# A nanobody against a Hyphomonadaceae PAS domain-containing protein

The target, a PAS domain-containing protein or one domain of it: MKSQADVVRLIDAQNEIVDYWLQIRGMQAAPTRSDIDPGALRAHLGSLSILELDSSGEQATFRLVGTQLRHLIGADMRGRNIDELPASLAALWRTGLDLGAQSTGPQKGIAELADSYHAWLRLPLRADPAESSPSLMLCHDIIRRKKPRASRPLFCLNPLTGRAAAA

The starting nanobody (VHH): DVQLVESGGGVVQPGGSLRLSCVASGYTFSNFNMGWYRQAPGKEREKVAHINFNGNTVYADSAKGRFTISRDESKNTVYLQMNSLRPEDTAAYYCRARPINTAIYYWGQGTLVTVSS

Here is the predicted structure of the unmutated complex.
Amino acid sequence: MKSQADVVRLIDAQNEIVDYWLQIRGMQAAPTRSDIDPGALRAHLGSLSILELDSSGEQATFRLVGTQLRHLIGADMRGRNIDELPASLAALWRTGLDLGAQSTGPQKGIAELADSYHAWLRLPLRADPAESSPSLMLCHDIIRRKKPRASRPLFCLNPLTGRAAAA
Amino acid sequence: DVQLVESGGGVVQPGGSLRLSCVASGYTFSNFNMGWYRQAPGKEREKVAHINFNGNTVYADSAKGRFTISRDESKNTVYLQMNSLRPEDTAAYYCRARPINTAIYYWGQGTLVTVSS
Repeated sequence: MKSQADVVRLIDAQNEIVDYWLQIRGMQAAPTRSDIDPGALRAHLGSLSILELDSSGEQATFRLVGTQLRHLIGADMRGRNIDELPASLAALWRTGLDLGAQSTGPQKGIAELADSYHAWLRLPLRADPAESSPSLMLCHDIIRRKKPRASRPLFCLNPLTGRAAAA
Repeated sequence: DVQLVESGGGVVQPGGSLRLSCVASGYTFSNFNMGWYRQAPGKEREKVAHINFNGNTVYADSAKGRFTISRDESKNTVYLQMNSLRPEDTAAYYCRARPINTAIYYWGQGTLVTVSS
């Protein structure tokens, strides 16, 4: 399976979640946490997390961690700050987080890492209906290993000279 | 790459004031979250105040009402105004910078604050 097809599937997953978020927020700036129907996001639950942010965005505390993310971390981080994670894991959640915390709408991307793609999604949530400035972030994160490249050479060696030739 | 240099520490009597400065160099400062931390002898480093790239601030309970964090973007400088100082504020004070959207942290060398009669 080619790397481009993997990226397309990651984008499709992000768009599905964004479309749901837009549907449930309606005319509000963001939905509340209680507006989220887990059944509507069933295929994505394992990769979802919820962070609670302070007003600076610097303190970020896990309030919910999906099962795939718990396996990735190797610990239950509920109630704990992302800065208690090893730096490489904390970096995953920090990706797009400061911009997401400032935005009234979805922030998303696909980051290419050495051996993987990181599909990240940051969606503001209100803690309750009275909250006007969202204090929660619904996060979706997938780490997908790249397929090994095909081993075919880009060019062939000339068996008589040992030199590379364009294929 | 990024360098942070703190200044403004010293010895002051209880009830006195000090203004700490943290000057950034080697990089344009516009998209950094900044903070002040302190470490007293025998204690762990603790948050004092944060100011994010958008100007929003948060203070530790021990600093609220006495300390004010601010930034001057034209000088790439972050300040900590410390008023009504107490002996328990005695510590090394460190500036920290974090580029937005990263878990990368830059630390200054620290500046000593001693509050004693």

The site had two main parts. The target's loop from D54 to E58 faced mostly the binder's CDR2, while a largely helical stretch from A90 to Q102 met all three CDRs, with target D83 nearby. Numbering is sequential along each chain and follows no antibody scheme. All structures and binding effects here, however believable, were computed rather than measured.

Each candidate carried one or more binder mutations and was compared with the incumbent, the best design up to that point.

## CDR3 and the contact with target Q102

The first candidate combined N54K in CDR2 with R98Y in CDR3 and was predicted to bind far worse. Binder N54 had hydrogen-bonded to target Q102, and binder R98 had formed salt bridges with target E58 and D98. The variant could not be placed reliably. Losing a positive charge between acidic residues was a plausible cause, but neither mutation was tested alone.

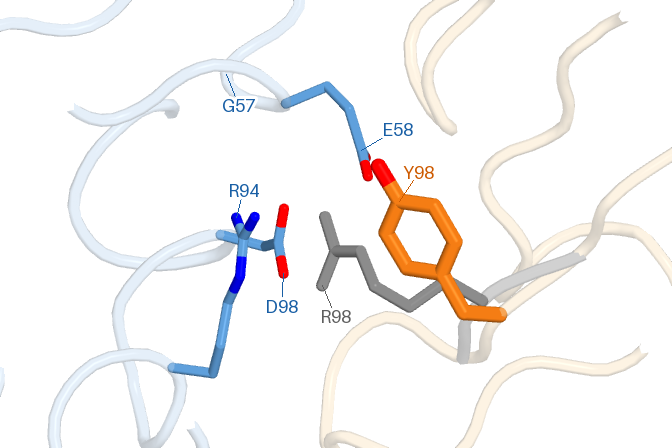
R98Y overlaid on the earlier pose, with the old side chain gray, the new one orange, and target G57, E58, R94 and D98 blue. Here and below, any dashes link polar atoms that lie close in one sampled model; the discussion ignores those that don't recur across predictions.

A103G, in CDR3, was computed to be strongly unfavorable. The alanine had rested against target A90, A91 and R94, and with glycine no dependable binding mode emerged. Removing the methyl group may have both cost packing and loosened the loop's backbone.

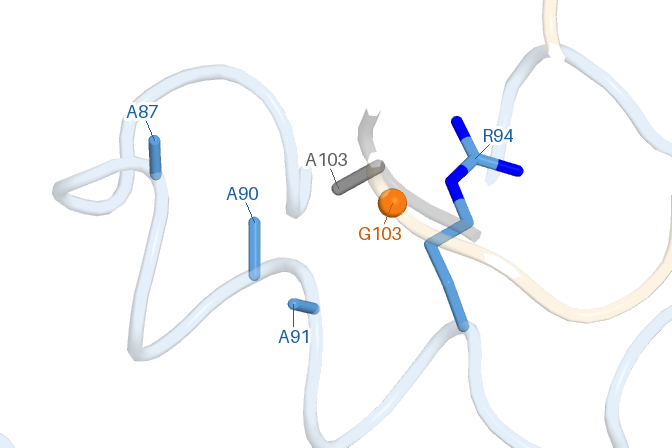
A103G beside target A87, A90, A91 and R94.

With Y105S, also in CDR3, predicted affinity was lower. The tyrosine had hydrogen-bonded to target D83, whereas the much shorter serine made no lasting contact. Elsewhere, binder R98 gained packing against target E58, and binder V58 lost it against target D54. The bond to D83 may have been useful in this pose.

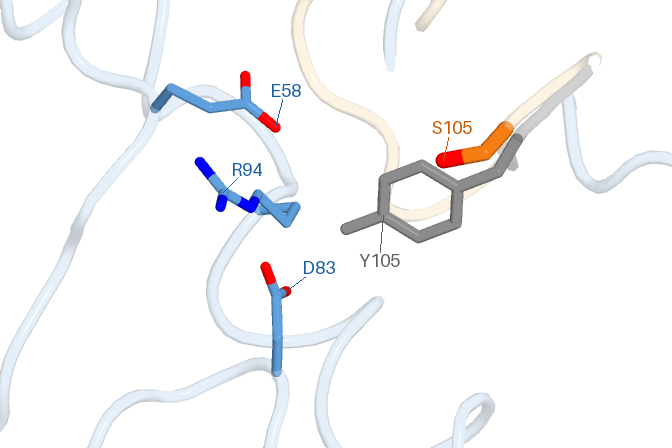
Y105S with target E58, D83 and R94.

The CDR2 mutation N54T was predicted to bind better and became the incumbent. Threonine hydrogen-bonded to target Q102 and lay against it, just as asparagine had, so the contacts did not explain the gain. Its branched, less flexible side chain might have held that arrangement more easily.

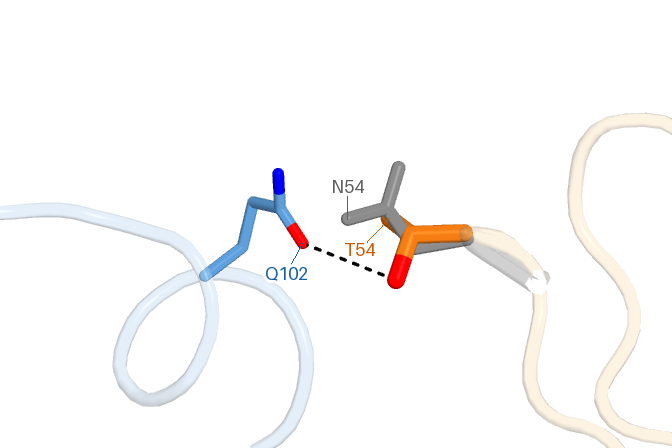
N54T next to target Q102.

## CDR2 along the target's serine loop

N52Y and T57V in CDR2, together with A103I in CDR3, were far inferior by the score. Binder N52 had hydrogen-bonded to the backbone of target S56, the backbone of binder T57 had bonded to target S55, and binder A103 had sat against the helix. No convincing complex resulted. Added bulk may have crowded the interface, though no single mutation could be blamed.

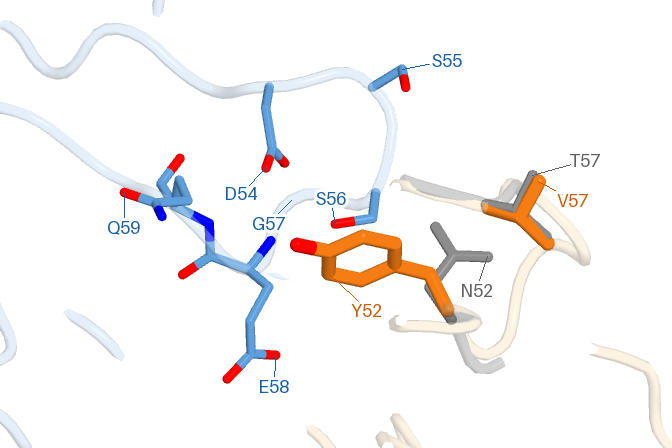
N52Y and T57V on the earlier pose, along target D54 to Q59.

Predicted affinity was much lower for the combination of N52S in CDR2 with T102I and Y105H in CDR3, whose placement was uncertain. Binder N52 had engaged target S56, binder T102 had only grazed target R94 and D98, and binder Y105 had bonded to target D83. Serine and histidine remained polar but may have lacked the reach of the residues they replaced.

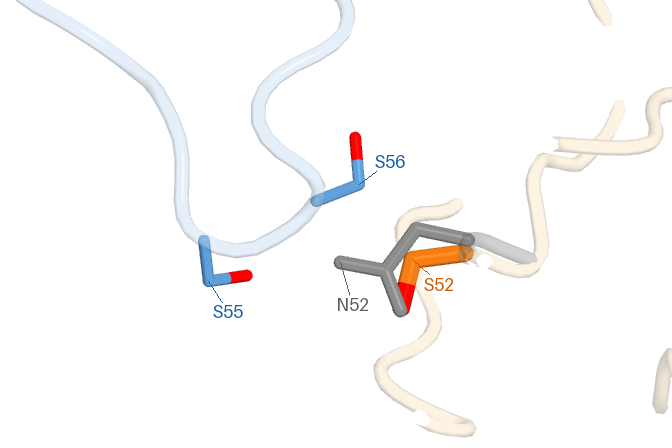
N52S on the earlier pose, near target S55 and S56.

N52W in CDR2 and P99I in CDR3 gave higher predicted affinity, and both were carried forward. Where asparagine had touched only target S56, tryptophan hydrogen-bonded to the backbone of S55 and lay across S56, G57, D98, A101 and Q102, spanning loop and helix. Binder I99 just brushed target D98, while proline had made no stable contact.

The surroundings shifted too. Binder framework residue K47 gained a salt bridge to target D54 and a hydrogen bond to S56, and binder H50 settled against that serine. Binder V58 lost packing on target D54 and S56, as did binder R98 on target R94. The broad indole ring seemed the likelier source of the gain, but the mutations were not separated.

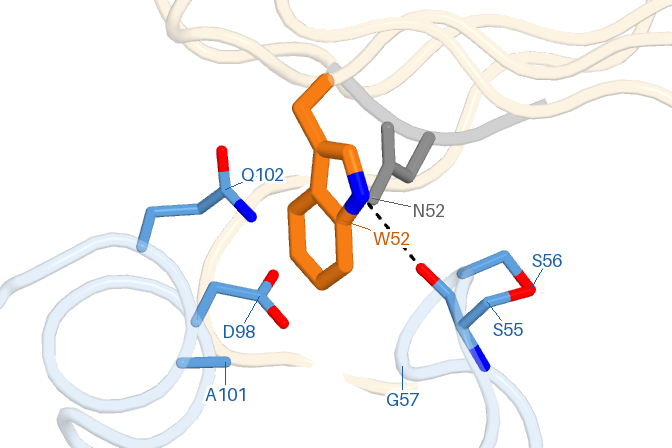
N52W among target S55, S56, G57, D98, A101 and Q102.

V58A, in CDR2, was expected to hurt greatly. Valine had packed against target S55, whereas alanine only skimmed S55 and S56. The branched side chain may have braced this loop, although the penalty was large for so modest a change in contacts.

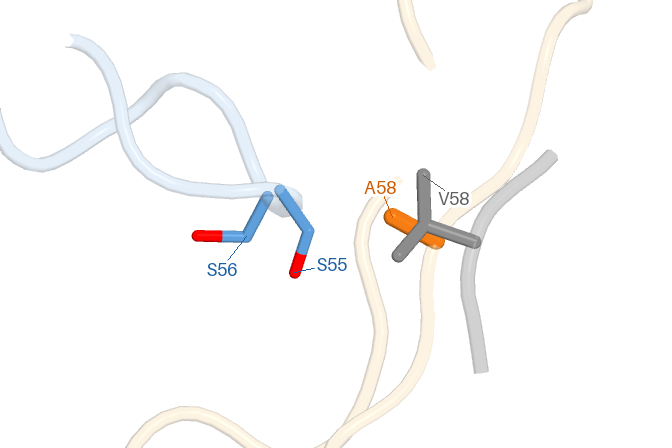
V58A beside target S55 and S56.

## CDR3 along the helical face

The CDR3 mutation I104T left predicted affinity essentially unchanged, and the incumbent stayed. Neither residue made consistent contact with the target, which probably explained why trading a hydrophobic side chain for a polar one mattered so little.

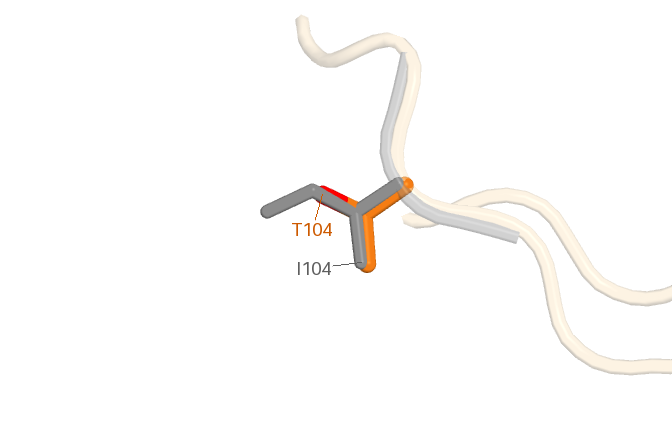
I104T, with no target residue close enough to draw.

A candidate joining T54Y in CDR2 to R98Y and N101K in CDR3 was predicted to bind much worse. Binder T54 had bonded to target Q102, and binder R98 had paired with target D98. Binder N101 had nestled against target G96 and L99 while hydrogen-bonding to the backbone of L97, D98 and L99. With all these polar contacts disturbed and no trustworthy pose, the loss could not be apportioned.

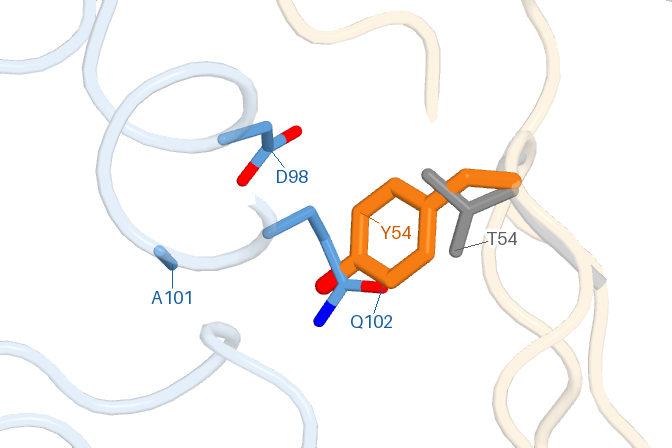
T54Y on the earlier pose, near target D98, A101 and Q102.

Y105W, in CDR3, was about level with the incumbent by the score and was not kept. By now the tyrosine only grazed target E58, D83 and R94, without its earlier hydrogen bond. Tryptophan did pack against D83, but a larger aromatic ring beside a carboxylate apparently offered little.

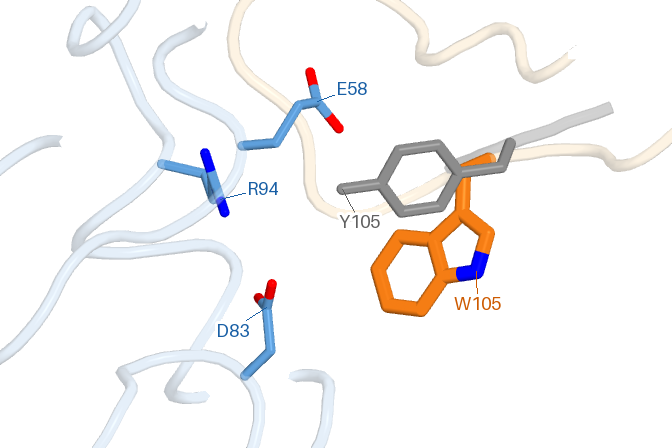
Y105W with target E58, D83 and R94.

The CDR3 mutations R96K, N101R and A103L were computed to be highly unfavorable together. Binder R96 had formed a salt bridge with target E58, binder N101 had held the helix backbone, and binder A103 had lightly touched target D83 and R94. No reliable arrangement was found. Lysine kept the charge but not arginine's geometry, and the other replacements added bulk, so any of them could have contributed.

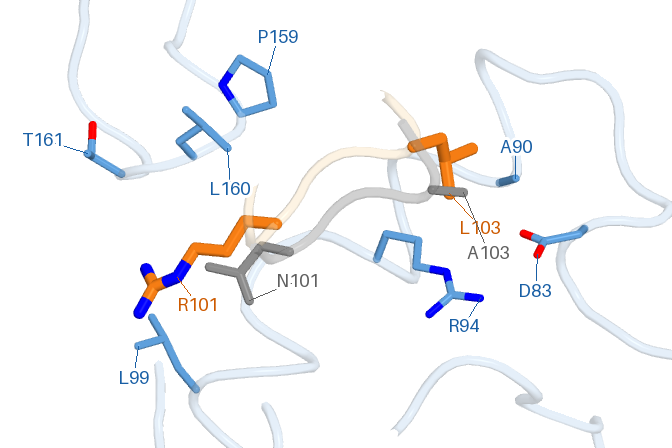
N101R and A103L on the earlier pose, with target residues including D83, A90, R94 and L99.

## CDR2 around target Q102

Pairing F53T in CDR2 with I99L in CDR3 made predicted affinity far lower. Binder F53 had covered target D98, L99 and Q102, while binder I99 had scarcely reached D98. The variant had no well-defined pose. Losing the aromatic surface looked more consequential than exchanging similar aliphatic residues, though that remained an inference.

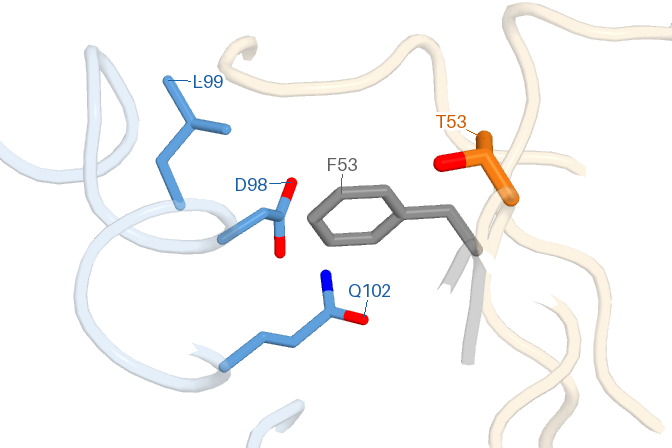
F53T facing target D98, L99 and Q102.

W52F and N56S in CDR2, with I99T in CDR3, were markedly inferior by the score. Binder W52 had bridged loop and helix, binder N56 had hydrogen-bonded to target Q102, and binder I99 had been marginal. The new contacts could not be established. Phenylalanine lacks the indole's hydrogen-bond donor and serine is shorter than asparagine, and either difference might have mattered.

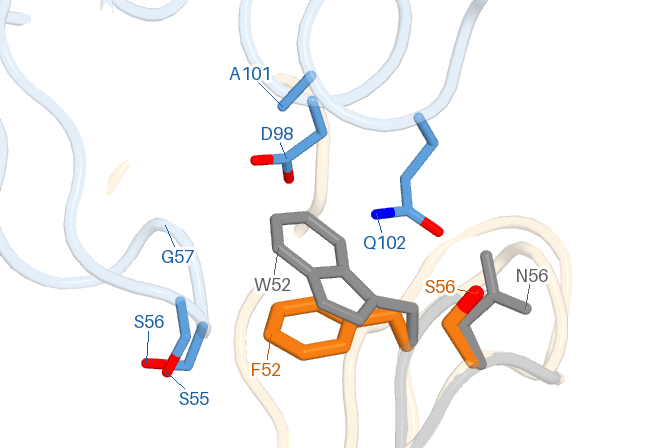
W52F and N56S on the earlier pose, with target S55 to G57, D98, A101 and Q102.

N56F alone was expected to hurt severely. It removed this CDR2 residue's hydrogen bond to target Q102, and the binder no longer docked convincingly. A nonpolar ring could not replace the amide's bonding and may also have been too large.

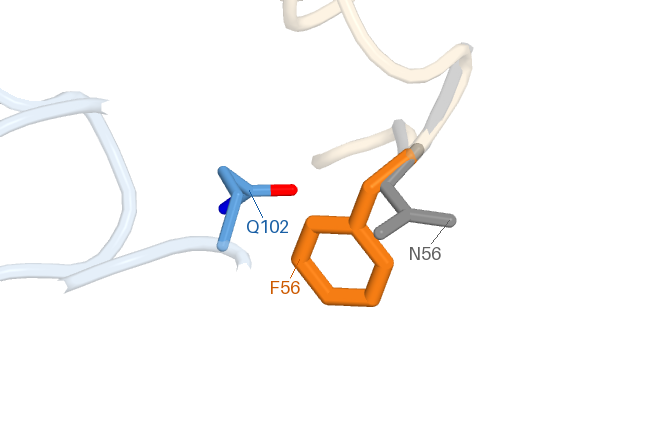
N56F next to target Q102.

## Around target D98 and the neighboring loop

The next candidate carried T28S in CDR1 with I100V and Y105A in CDR3; it was predicted to bind better and became the incumbent. Binder position 28 made no stable contact before or after, and position 100 stayed in faint contact with target D98. Binder A105 gave up the tyrosine's glancing contacts with target E58, D83 and R94. These contacts did not account for the gain. Unlike Y105S, however, this truncation came when the hydrogen bond to D83 was already gone.

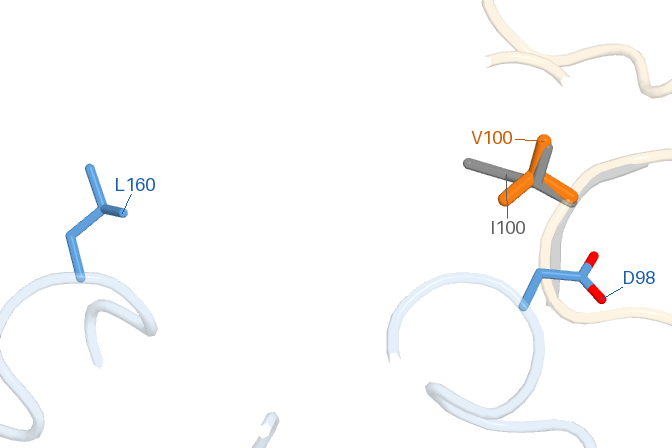
I100V near target D98 and L160.

N101L, in CDR3, lowered predicted affinity sharply. The asparagine had bonded to the backbone of target L97, D98 and L99, and the leucine variant found no credible pose. Leucine is similar in size but has no amide, which suggested that hydrogen bonding mattered here beyond filling space.

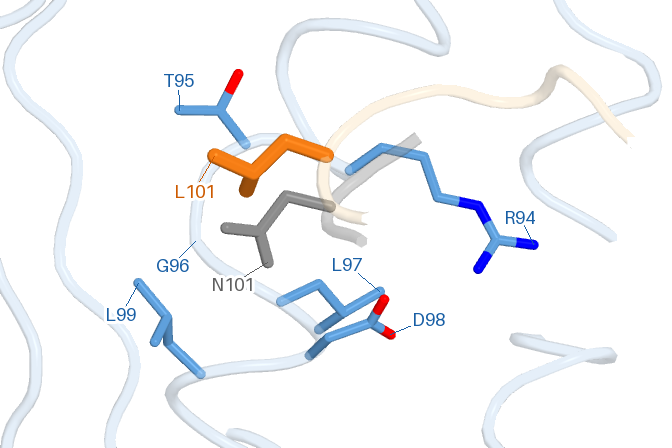
N101L on the earlier pose, along target R94 to L99.

W52N and T54N in CDR2, with V100I in CDR3, restored starting residues and were computed to be very unfavorable. Binder N52 again touched only target S56, giving up the span to the helix. Binder N54 still bonded to target Q102, and binder I100 packed against target D98. Binder K47 lost its links to target D54 and S56, and binder H50 its bond to the S56 backbone. Renewed contacts from binder H50, T57 and V58 to the target loop apparently did not compensate. This agreed with the earlier changes at positions 52 and 54 without isolating either.

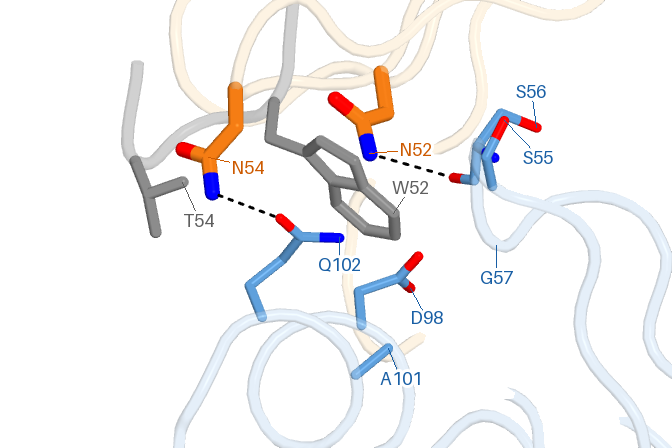
W52N and T54N with target S55 to G57, D98, A101 and Q102.

## The whole interface

The best design carried T28S, N52W, N54T, P99I, I100V and Y105A. It was predicted to bind far better than the start, with a confidently modelled interface.

Its sequence: DVQLVESGGGVVQPGGSLRLSCVASGYSFSNFNMGWYRQAPGKEREKVAHIWFTGNTVYADSAKGRFTISRDESKNTVYLQMNSLRPEDTAAYYCRARIVNTAIAYWGQGTLVTVSS

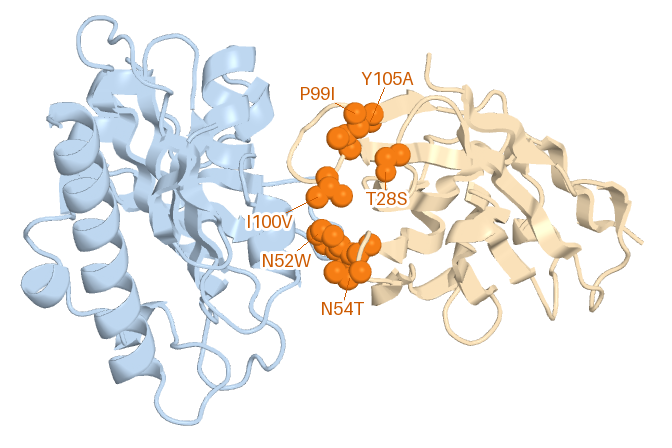
The final complex, with the target pale blue, the binder pale orange and side chains that differ from the start as orange spheres.

The predictions favored a binder that held the target's loop and helix together. In CDR2, that meant tryptophan at 52 to span them, an aromatic F53 against the helix, compact polar T54 and N56 for target Q102, and branched V58 against target S55. In CDR3, they favored the N101 amide against the helix backbone. Positive binder residues K47, R96 and R98 met the target's acidic D54, E58 and D98, supported by hydrogen bonds from binder N33 and H50, although none of these was tested alone.

Binder position 104 tolerated threonine, and 105 accepted large or small side chains once its hydrogen bond was gone. The predictions argued against nonpolar replacements for binder N56 or N101, against trimming V58, and against glycine at 103. Less directly, since those mutations came in groups, they also disfavored giving up W52, F53 or the CDR3 arginines.